# Substitutions in a minibinder against formyltetrahydrofolate deformylase

The target was a bacterial formyltetrahydrofolate deformylase.

Target sequence: MCDKYSGKIINIHSFFPAIICSSNPYKRAAQRGVKLIGATCHYVTSELDEGPIIEQDVLRVSHSDSVQEMQKMGQDIEKVTLAKGLQYHLEDRVLTCNNKTVVFS

Starting binder: MERTLDIDGLTLRIRIMPDPRDPSRRIARAEFTLRGRSILNDIPDSPGAVQFHIDVARIIVAN

Co-folded model of the target and the binder:
Amino acid sequence: MCDKYSGKIINIHSFFPAIICSSNPYKRAAQRGVKLIGATCHYVTSELDEGPIIEQDVLRVSHSDSVQEMQKMGQDIEKVTLAKGLQYHLEDRVLTCNNKTVVFS
Amino acid sequence: MERTLDIDGLTLRIRIMPDPRDPSRRIARAEFTLRGRSILNDIPDSPGAVQFHIDVARIIVAN
Repeated sequence: MCDKYSGKIINIHSFFPAIICSSNPYKRAAQRGVKLIGATCHYVTSELDEGPIIEQDVLRVSHSDSVQEMQKMGQDIEKVTLAKGLQYHLEDRVLTCNNKTVVFS
Repeated sequence: MERTLDIDGLTLRIRIMPDPRDPSRRIARAEFTLRGRSILNDIPDSPGAVQFHIDVARIIVAN
């Protein structure tokens, strides 16, 4: 019962351990004092951000990281995480079943 | 807006378009074909969205 992947759309979104509701999430993350930021790479389904996860990554941050530094760190981790997930998909290393993946890295 | 770029032999097409799931929002969609696979990659539109897609393509091609 594994899903077909013709015409696959792959997305990346930021991950913050605390709930951050803002148009400027890195400013809110810095104000809230989060200790971790991260990214999730996943397939797209009809449900927003609920597709099977391919790869995730996290990075530790502190109060000594400015809003601009945290934004750059977050964007960099999003790029790397997306590239990893795309590379696994392109190399046929991702098996999807029951809205989960097994990645043969 | 629509741009087509060559990133070390990879043809990368980037479009700024309305989000199909919420037309009040805009996305930056990257499209490319590599190893016979067609990939679509969507992120929210922002001043750095085009460069984000270029950077990711560069990472993929370098591997």

Nothing here was measured in the lab; both the structures and the effects on binding were computed.

## The loop at position 21 and the pairing strand

The first step, R21Y/L40K/D55S, was predicted to weaken binding. Binder R21 had rested against target L48, whereas tyrosine only grazed V44 and T45. K40 kept the backbone pairing with target I10 but not K8, and S55 gave up the salt bridge to target K79. Any of these losses could have contributed. The starting design remained the parent, the best design so far and the basis for the next step.

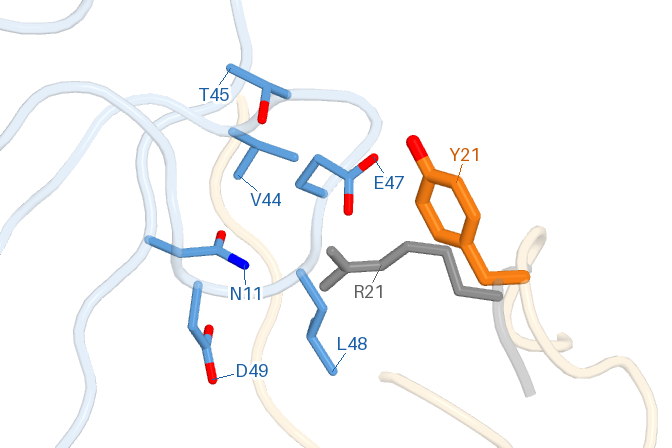
R21Y near target V44, T45 and L48, with the old side chain in gray, the new one in orange and target residues in blue. Here and below, any dashes link polar atoms that lie close in one sampled model; some don't hold up in repeat predictions, and the text doesn't count them.

Judged against the parent, I43V conferred no appreciable change in predicted binding. Both side chains only brushed target I12 from the binder's fourth strand, so the missing methyl group probably had little to do. I43 stayed.

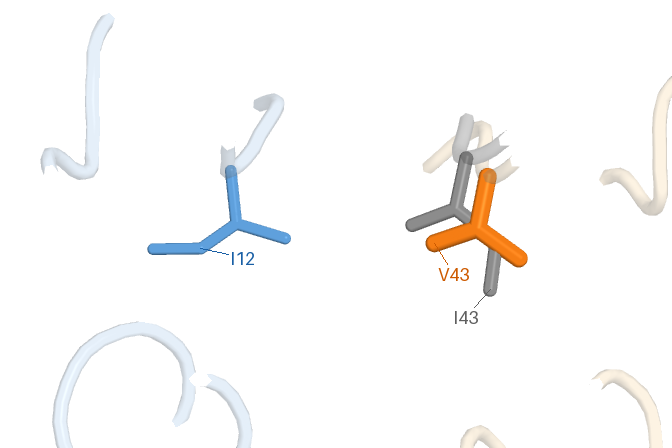
I43V beside target I12.

With R21L, binding was expected to stay about level with the parent. Leucine kept the loop's contact with target L48 and added S46, while binder I39 picked up target H89. A positive charge here seemed dispensable, but the substitution was not kept.

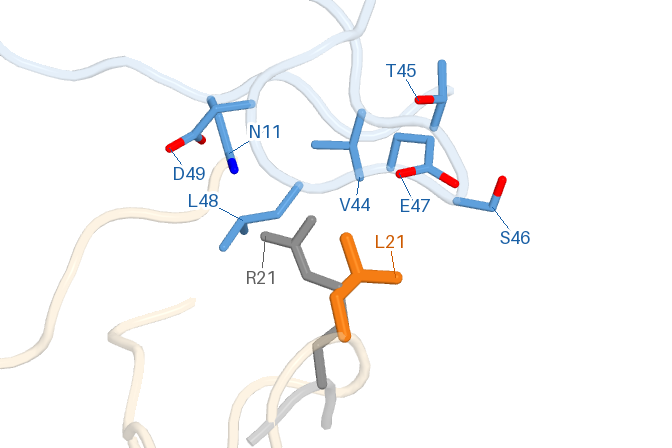
R21L by the target loop that includes S46 and L48.

R21S/S38R/V56I weakened modelled binding. The short serine hardly reached target L48, and R38 lay against target G7 where serine had skimmed K8. On the binder's helix, I56 held target K79 and L82 but lost A83. The cost could not be assigned to any one of the three.

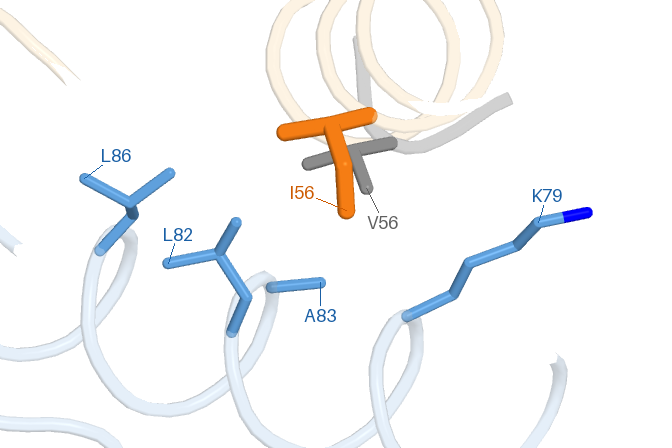
V56I among target K79, L82, A83 and L86.

## The binder's helix and the neighbouring strands

Relative to the parent, I59E made little difference to predicted binding. Isoleucine had touched target K79 and A83; glutamate kept only A83 and formed no salt bridge with the lysine. The position apparently tolerated a charge without profiting from it, and I59 stayed.

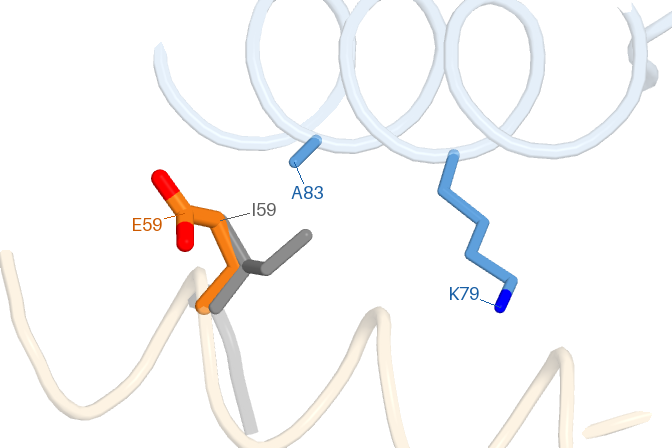
I59E next to target K79 and A83.

With F52Q, binding was expected to decrease. The phenyl ring had nestled among target I12, E78, K79 and L82, and glutamine retained only K79. The hydrogen bond from binder D42 to target N11 also disappeared. This patch, built from aliphatic residues and the carbon stems of charged ones, probably suited a flat nonpolar ring better than an amide.

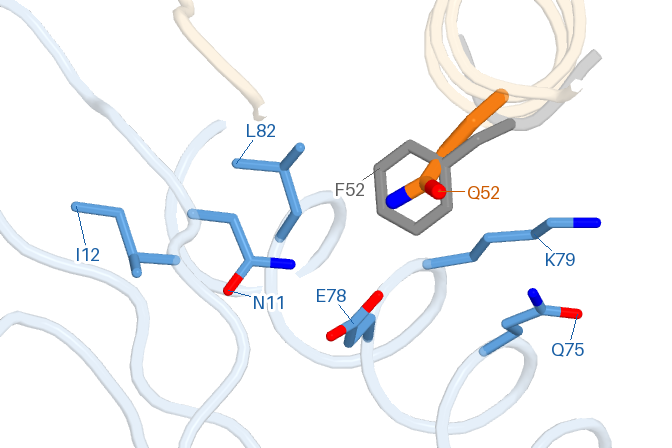
F52Q with target N11, I12, E78, K79 and L82.

F52H was predicted to weaken binding sharply. The binder could no longer be placed reliably, so there were no new contacts to read. Histidine is smaller and more polar than phenylalanine, and may have been a poor partner for target I12 and L82.

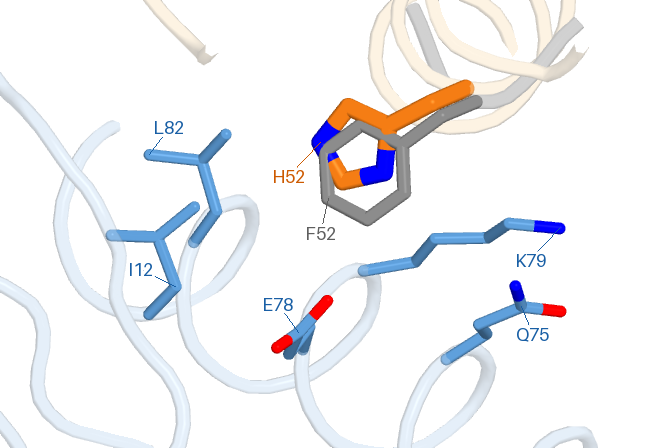
F52H at the patch formed by target I12, E78, K79 and L82.

Compared with the parent, I39Y/F52W/V56L conferred greatly diminished binding in the prediction, with no trustworthy arrangement of the complex. It enlarged three side chains that had packed against the target, at L90 and across I12, E78, K79, L82 and A83. Crowding was a plausible cause, though not a demonstrated one.

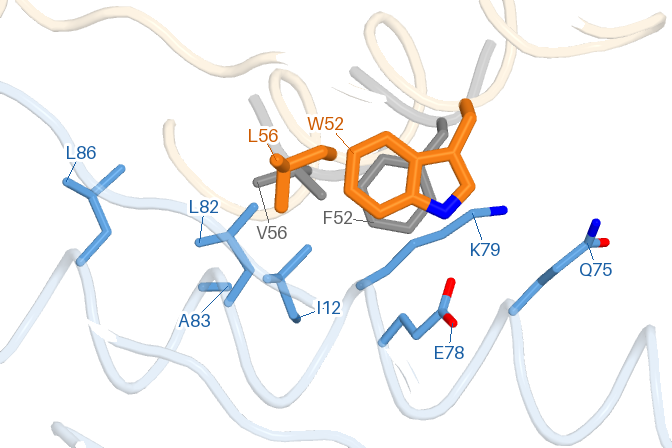
F52W and V56L with target I12, K79, L82 and A83.

For L34N/N41H/V56W, binding was expected to fall far below the parent's, and the binder's position was again uncertain. Binder L34 had leaned on target L90, N41 on L82, and V56 on K79, L82 and A83. Tryptophan may have been too large to fit between the helices, but it was not tested alone.

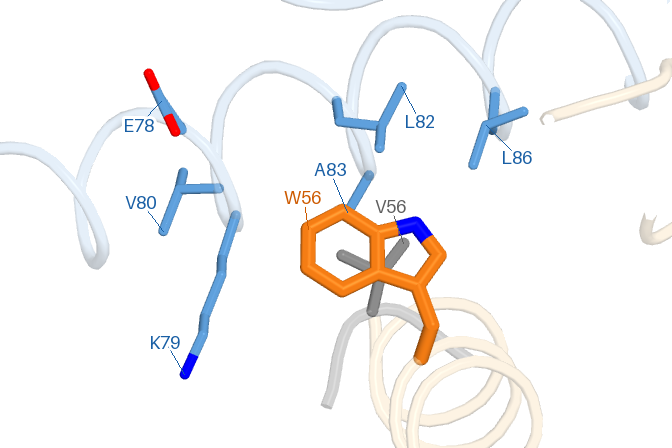
V56W facing target K79, L82, A83 and L86.

I39F reduced computed binding. Isoleucine had contacted target L90, and the ring reached I10, L86 and H89 as well, with further gains at binder F32, N41 and I59. However, binder F52 lost target I12, and binder D42 lost its hydrogen bond to target N11. The larger side chain may have shifted the binder enough to cancel the benefit of the extra contacts.

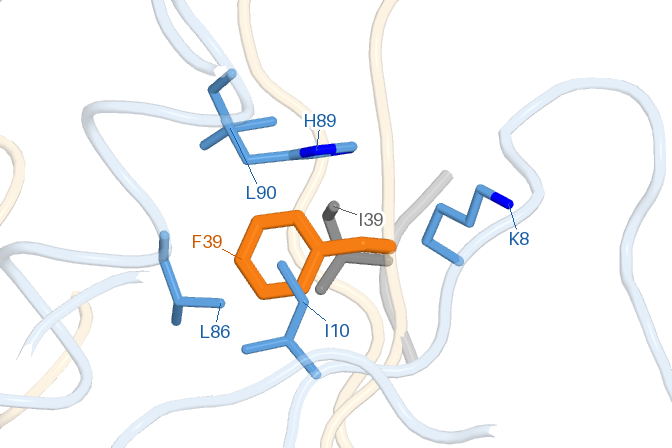
I39F among target I10, L86, H89 and L90.

Against the parent, L34P/S38R/I60D gave much poorer predicted binding, and no dependable pose emerged. Proline, replacing a leucine that touched target L90, could have disrupted the third strand. Aspartate put a charge where I60 had covered the nonpolar target residues A83 and L86. Neither effect could be separated from that of S38R.

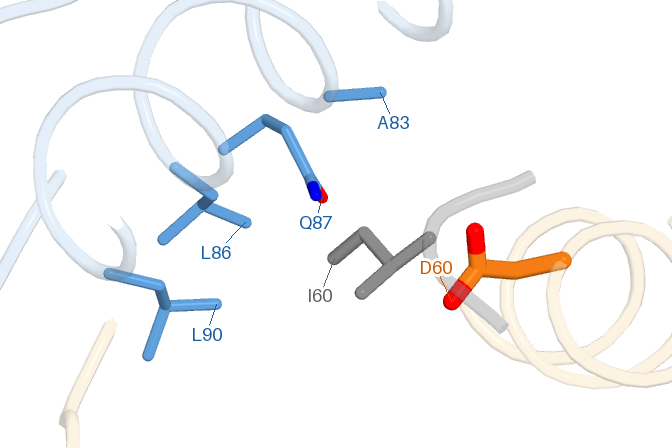
I60D laid onto the parent's pose, near target A83, L86, Q87 and L90.

With F52W alone, binding was expected to drop. The indole touched the same target residues as phenylalanine, I12, E78, K79 and L82, but binder V56 lost target A83 and binder D42 lost its bond to target N11. The extra bulk seemed to be accommodated at the expense of neighbouring contacts.

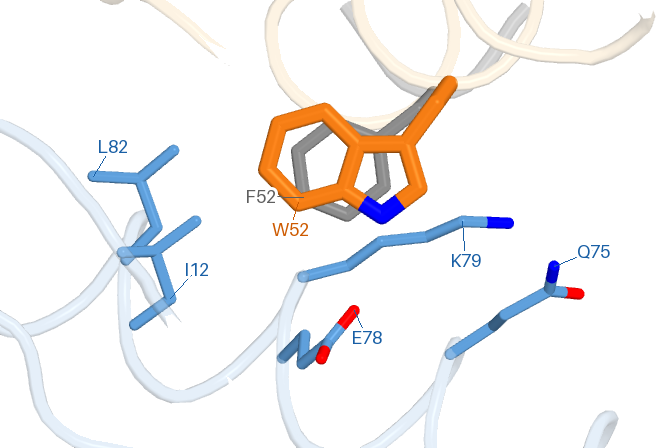
F52W against target I12, E78, K79 and L82.

## Along the fourth strand

R37K was predicted to strengthen binding. Lysine kept the salt bridge to target D92 and the contact with L90, and lay against H89 where arginine had hydrogen-bonded to its backbone. Binder R35 also gained target L90, and binder N41 bonded to the backbone of target I10. The slimmer cation may have let the strand settle better while preserving the charge pair. This variant became the parent.

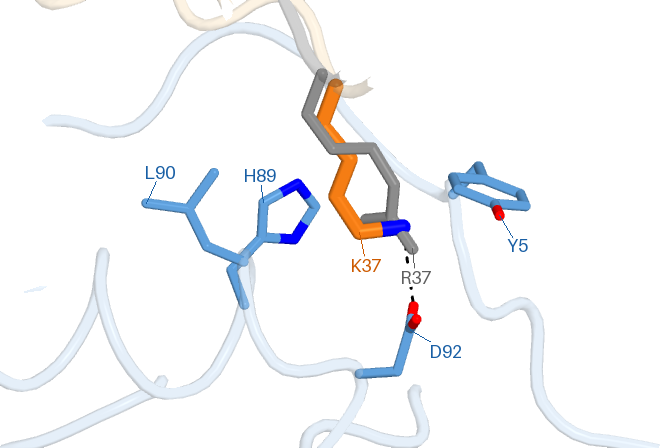
R37K beside target H89, L90 and D92.

Judged against this new parent, L40F left modelled binding essentially unchanged. Both residues lay on target I9 and paired with the backbone of I10; phenylalanine also showed the K8 backbone bond that leucine had made in the starting design. The position appeared to work largely through its main chain, and L40 was retained.

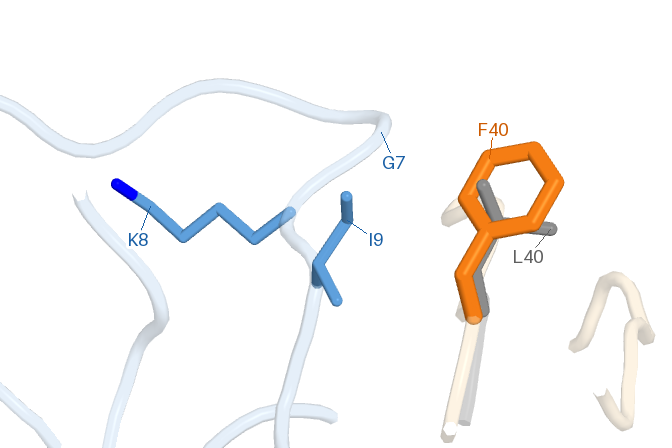
L40F alongside target G7, K8 and I9.

## The face and end of the target helix

With V56Y, binding was expected to decrease steeply, and the complex could not be modelled with confidence. Valine had fitted against target K79, L82 and A83. Closely packed helices probably left no room for an aromatic ring, in keeping with the earlier variants that included a larger residue here.

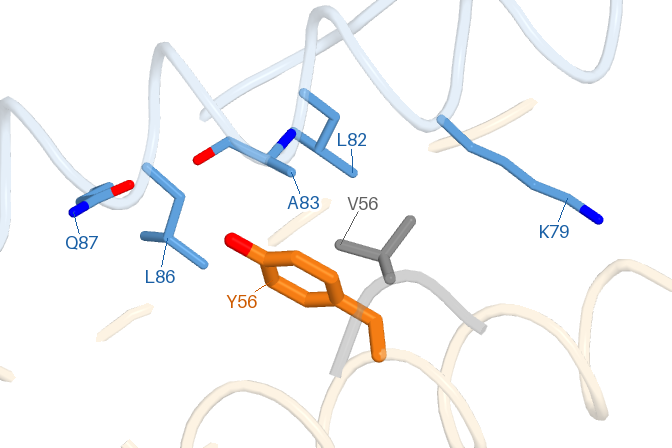
V56Y opposite target K79, L82, A83 and L86.

T11I/N41S/I59L strengthened predicted binding. Binder position 11 had no consistent target contact before or after, and S41 kept asparagine's hydrogen bond to the backbone of target I10. L59 added target V80 to K79 and A83. That broader nonpolar contact was an attractive explanation, but no variant isolated it. All three substitutions joined K37 in the parent.

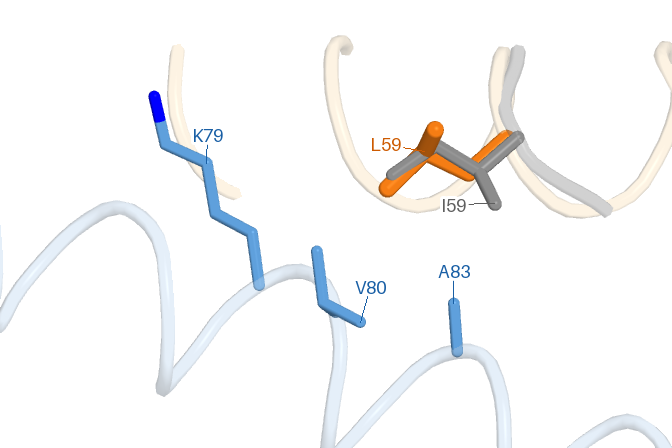
I59L against target K79, V80 and A83.

Set against that parent, R21L/D55Q/I60S conferred far weaker computed binding. Binder R21 had by then acquired hydrogen bonds to the backbone of target T45 and S46, which leucine could not make, so its earlier harmlessness might not have carried over. Q55 replaced the salt bridge to target K79 with a hydrogen bond, while S60 lost target A83 and scarcely reached L86. Hydrogen bonds along the pairing strand also rearranged, and a new one from binder N63 to target Q87 evidently did not compensate.

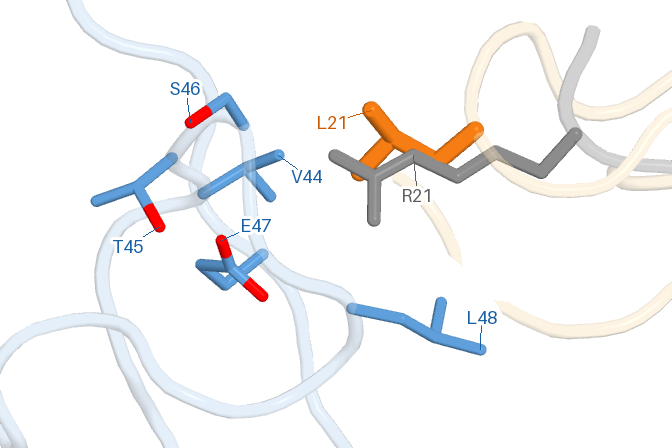
R21L near target T45, S46 and L48.

With L34R, binding was expected to increase over the parent. The residue exchanged its packing on target L90 for a salt bridge to E91. Binder F32 gained target L86, and binder K37 added a bond to the backbone of target H89 and packing on D92. In return, binder R35, S41 and F52 lost their contacts with target L90, I10 and L82, respectively. The acidic end of the target helix probably favored another cation, and the substitution was kept.

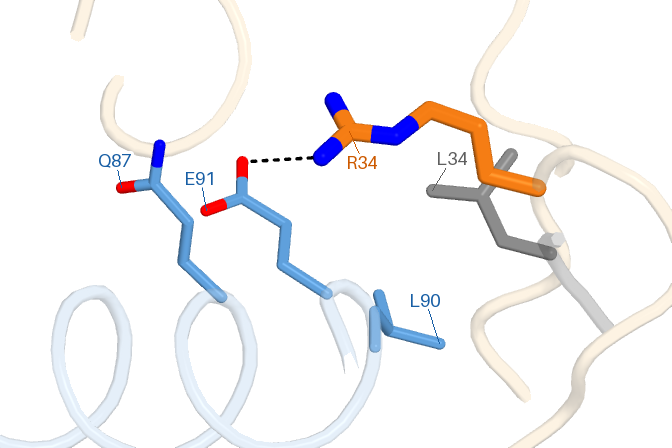
L34R near target Q87, L90 and E91.

## The interface as a whole

The best design carried T11I/L34R/R37K/N41S/I59L. It was predicted to bind far better than the starting design, with a confidently modelled interface.

Final binder: MERTLDIDGLILRIRIMPDPRDPSRRIARAEFTRRGKSILSDIPDSPGAVQFHIDVARLIVAN

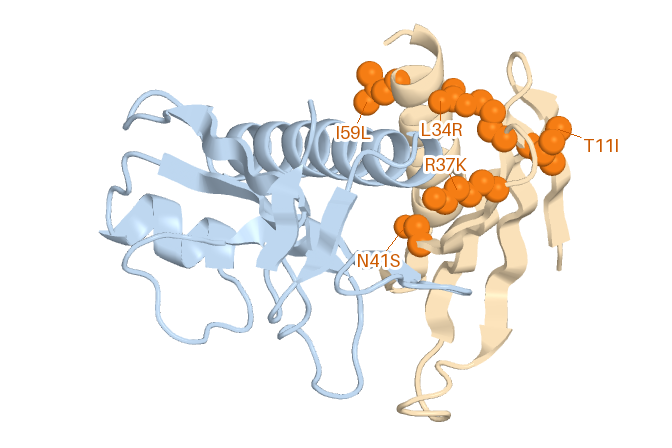
The final complex, with the target in pale blue, the binder in pale orange and side chains that differ from the start as orange spheres.

The predictions favored a binder that paired its fourth strand with target K8 and I10 through the backbone of position 40, where leucine and phenylalanine both served, and covered the target helix with nonpolar side chains of the appropriate size. That meant phenylalanine at 52, a compact valine at 56 and isoleucine at 39 and 60, with leucine at the more tolerant position 59.

Around this core they favored complementary charges: binder R34 for target E91, K37 for D92 and, on less direct evidence, D55 for K79. Binder position 21 appeared to suit a side chain able to reach target L48.

The substitutions to avoid were polar or larger residues at 52 and aromatic rings at 39 or 56. Polar residues at 60, loss of the acid at 55 and proline at 34 were also suspect, though they were seen only in combination with other changes.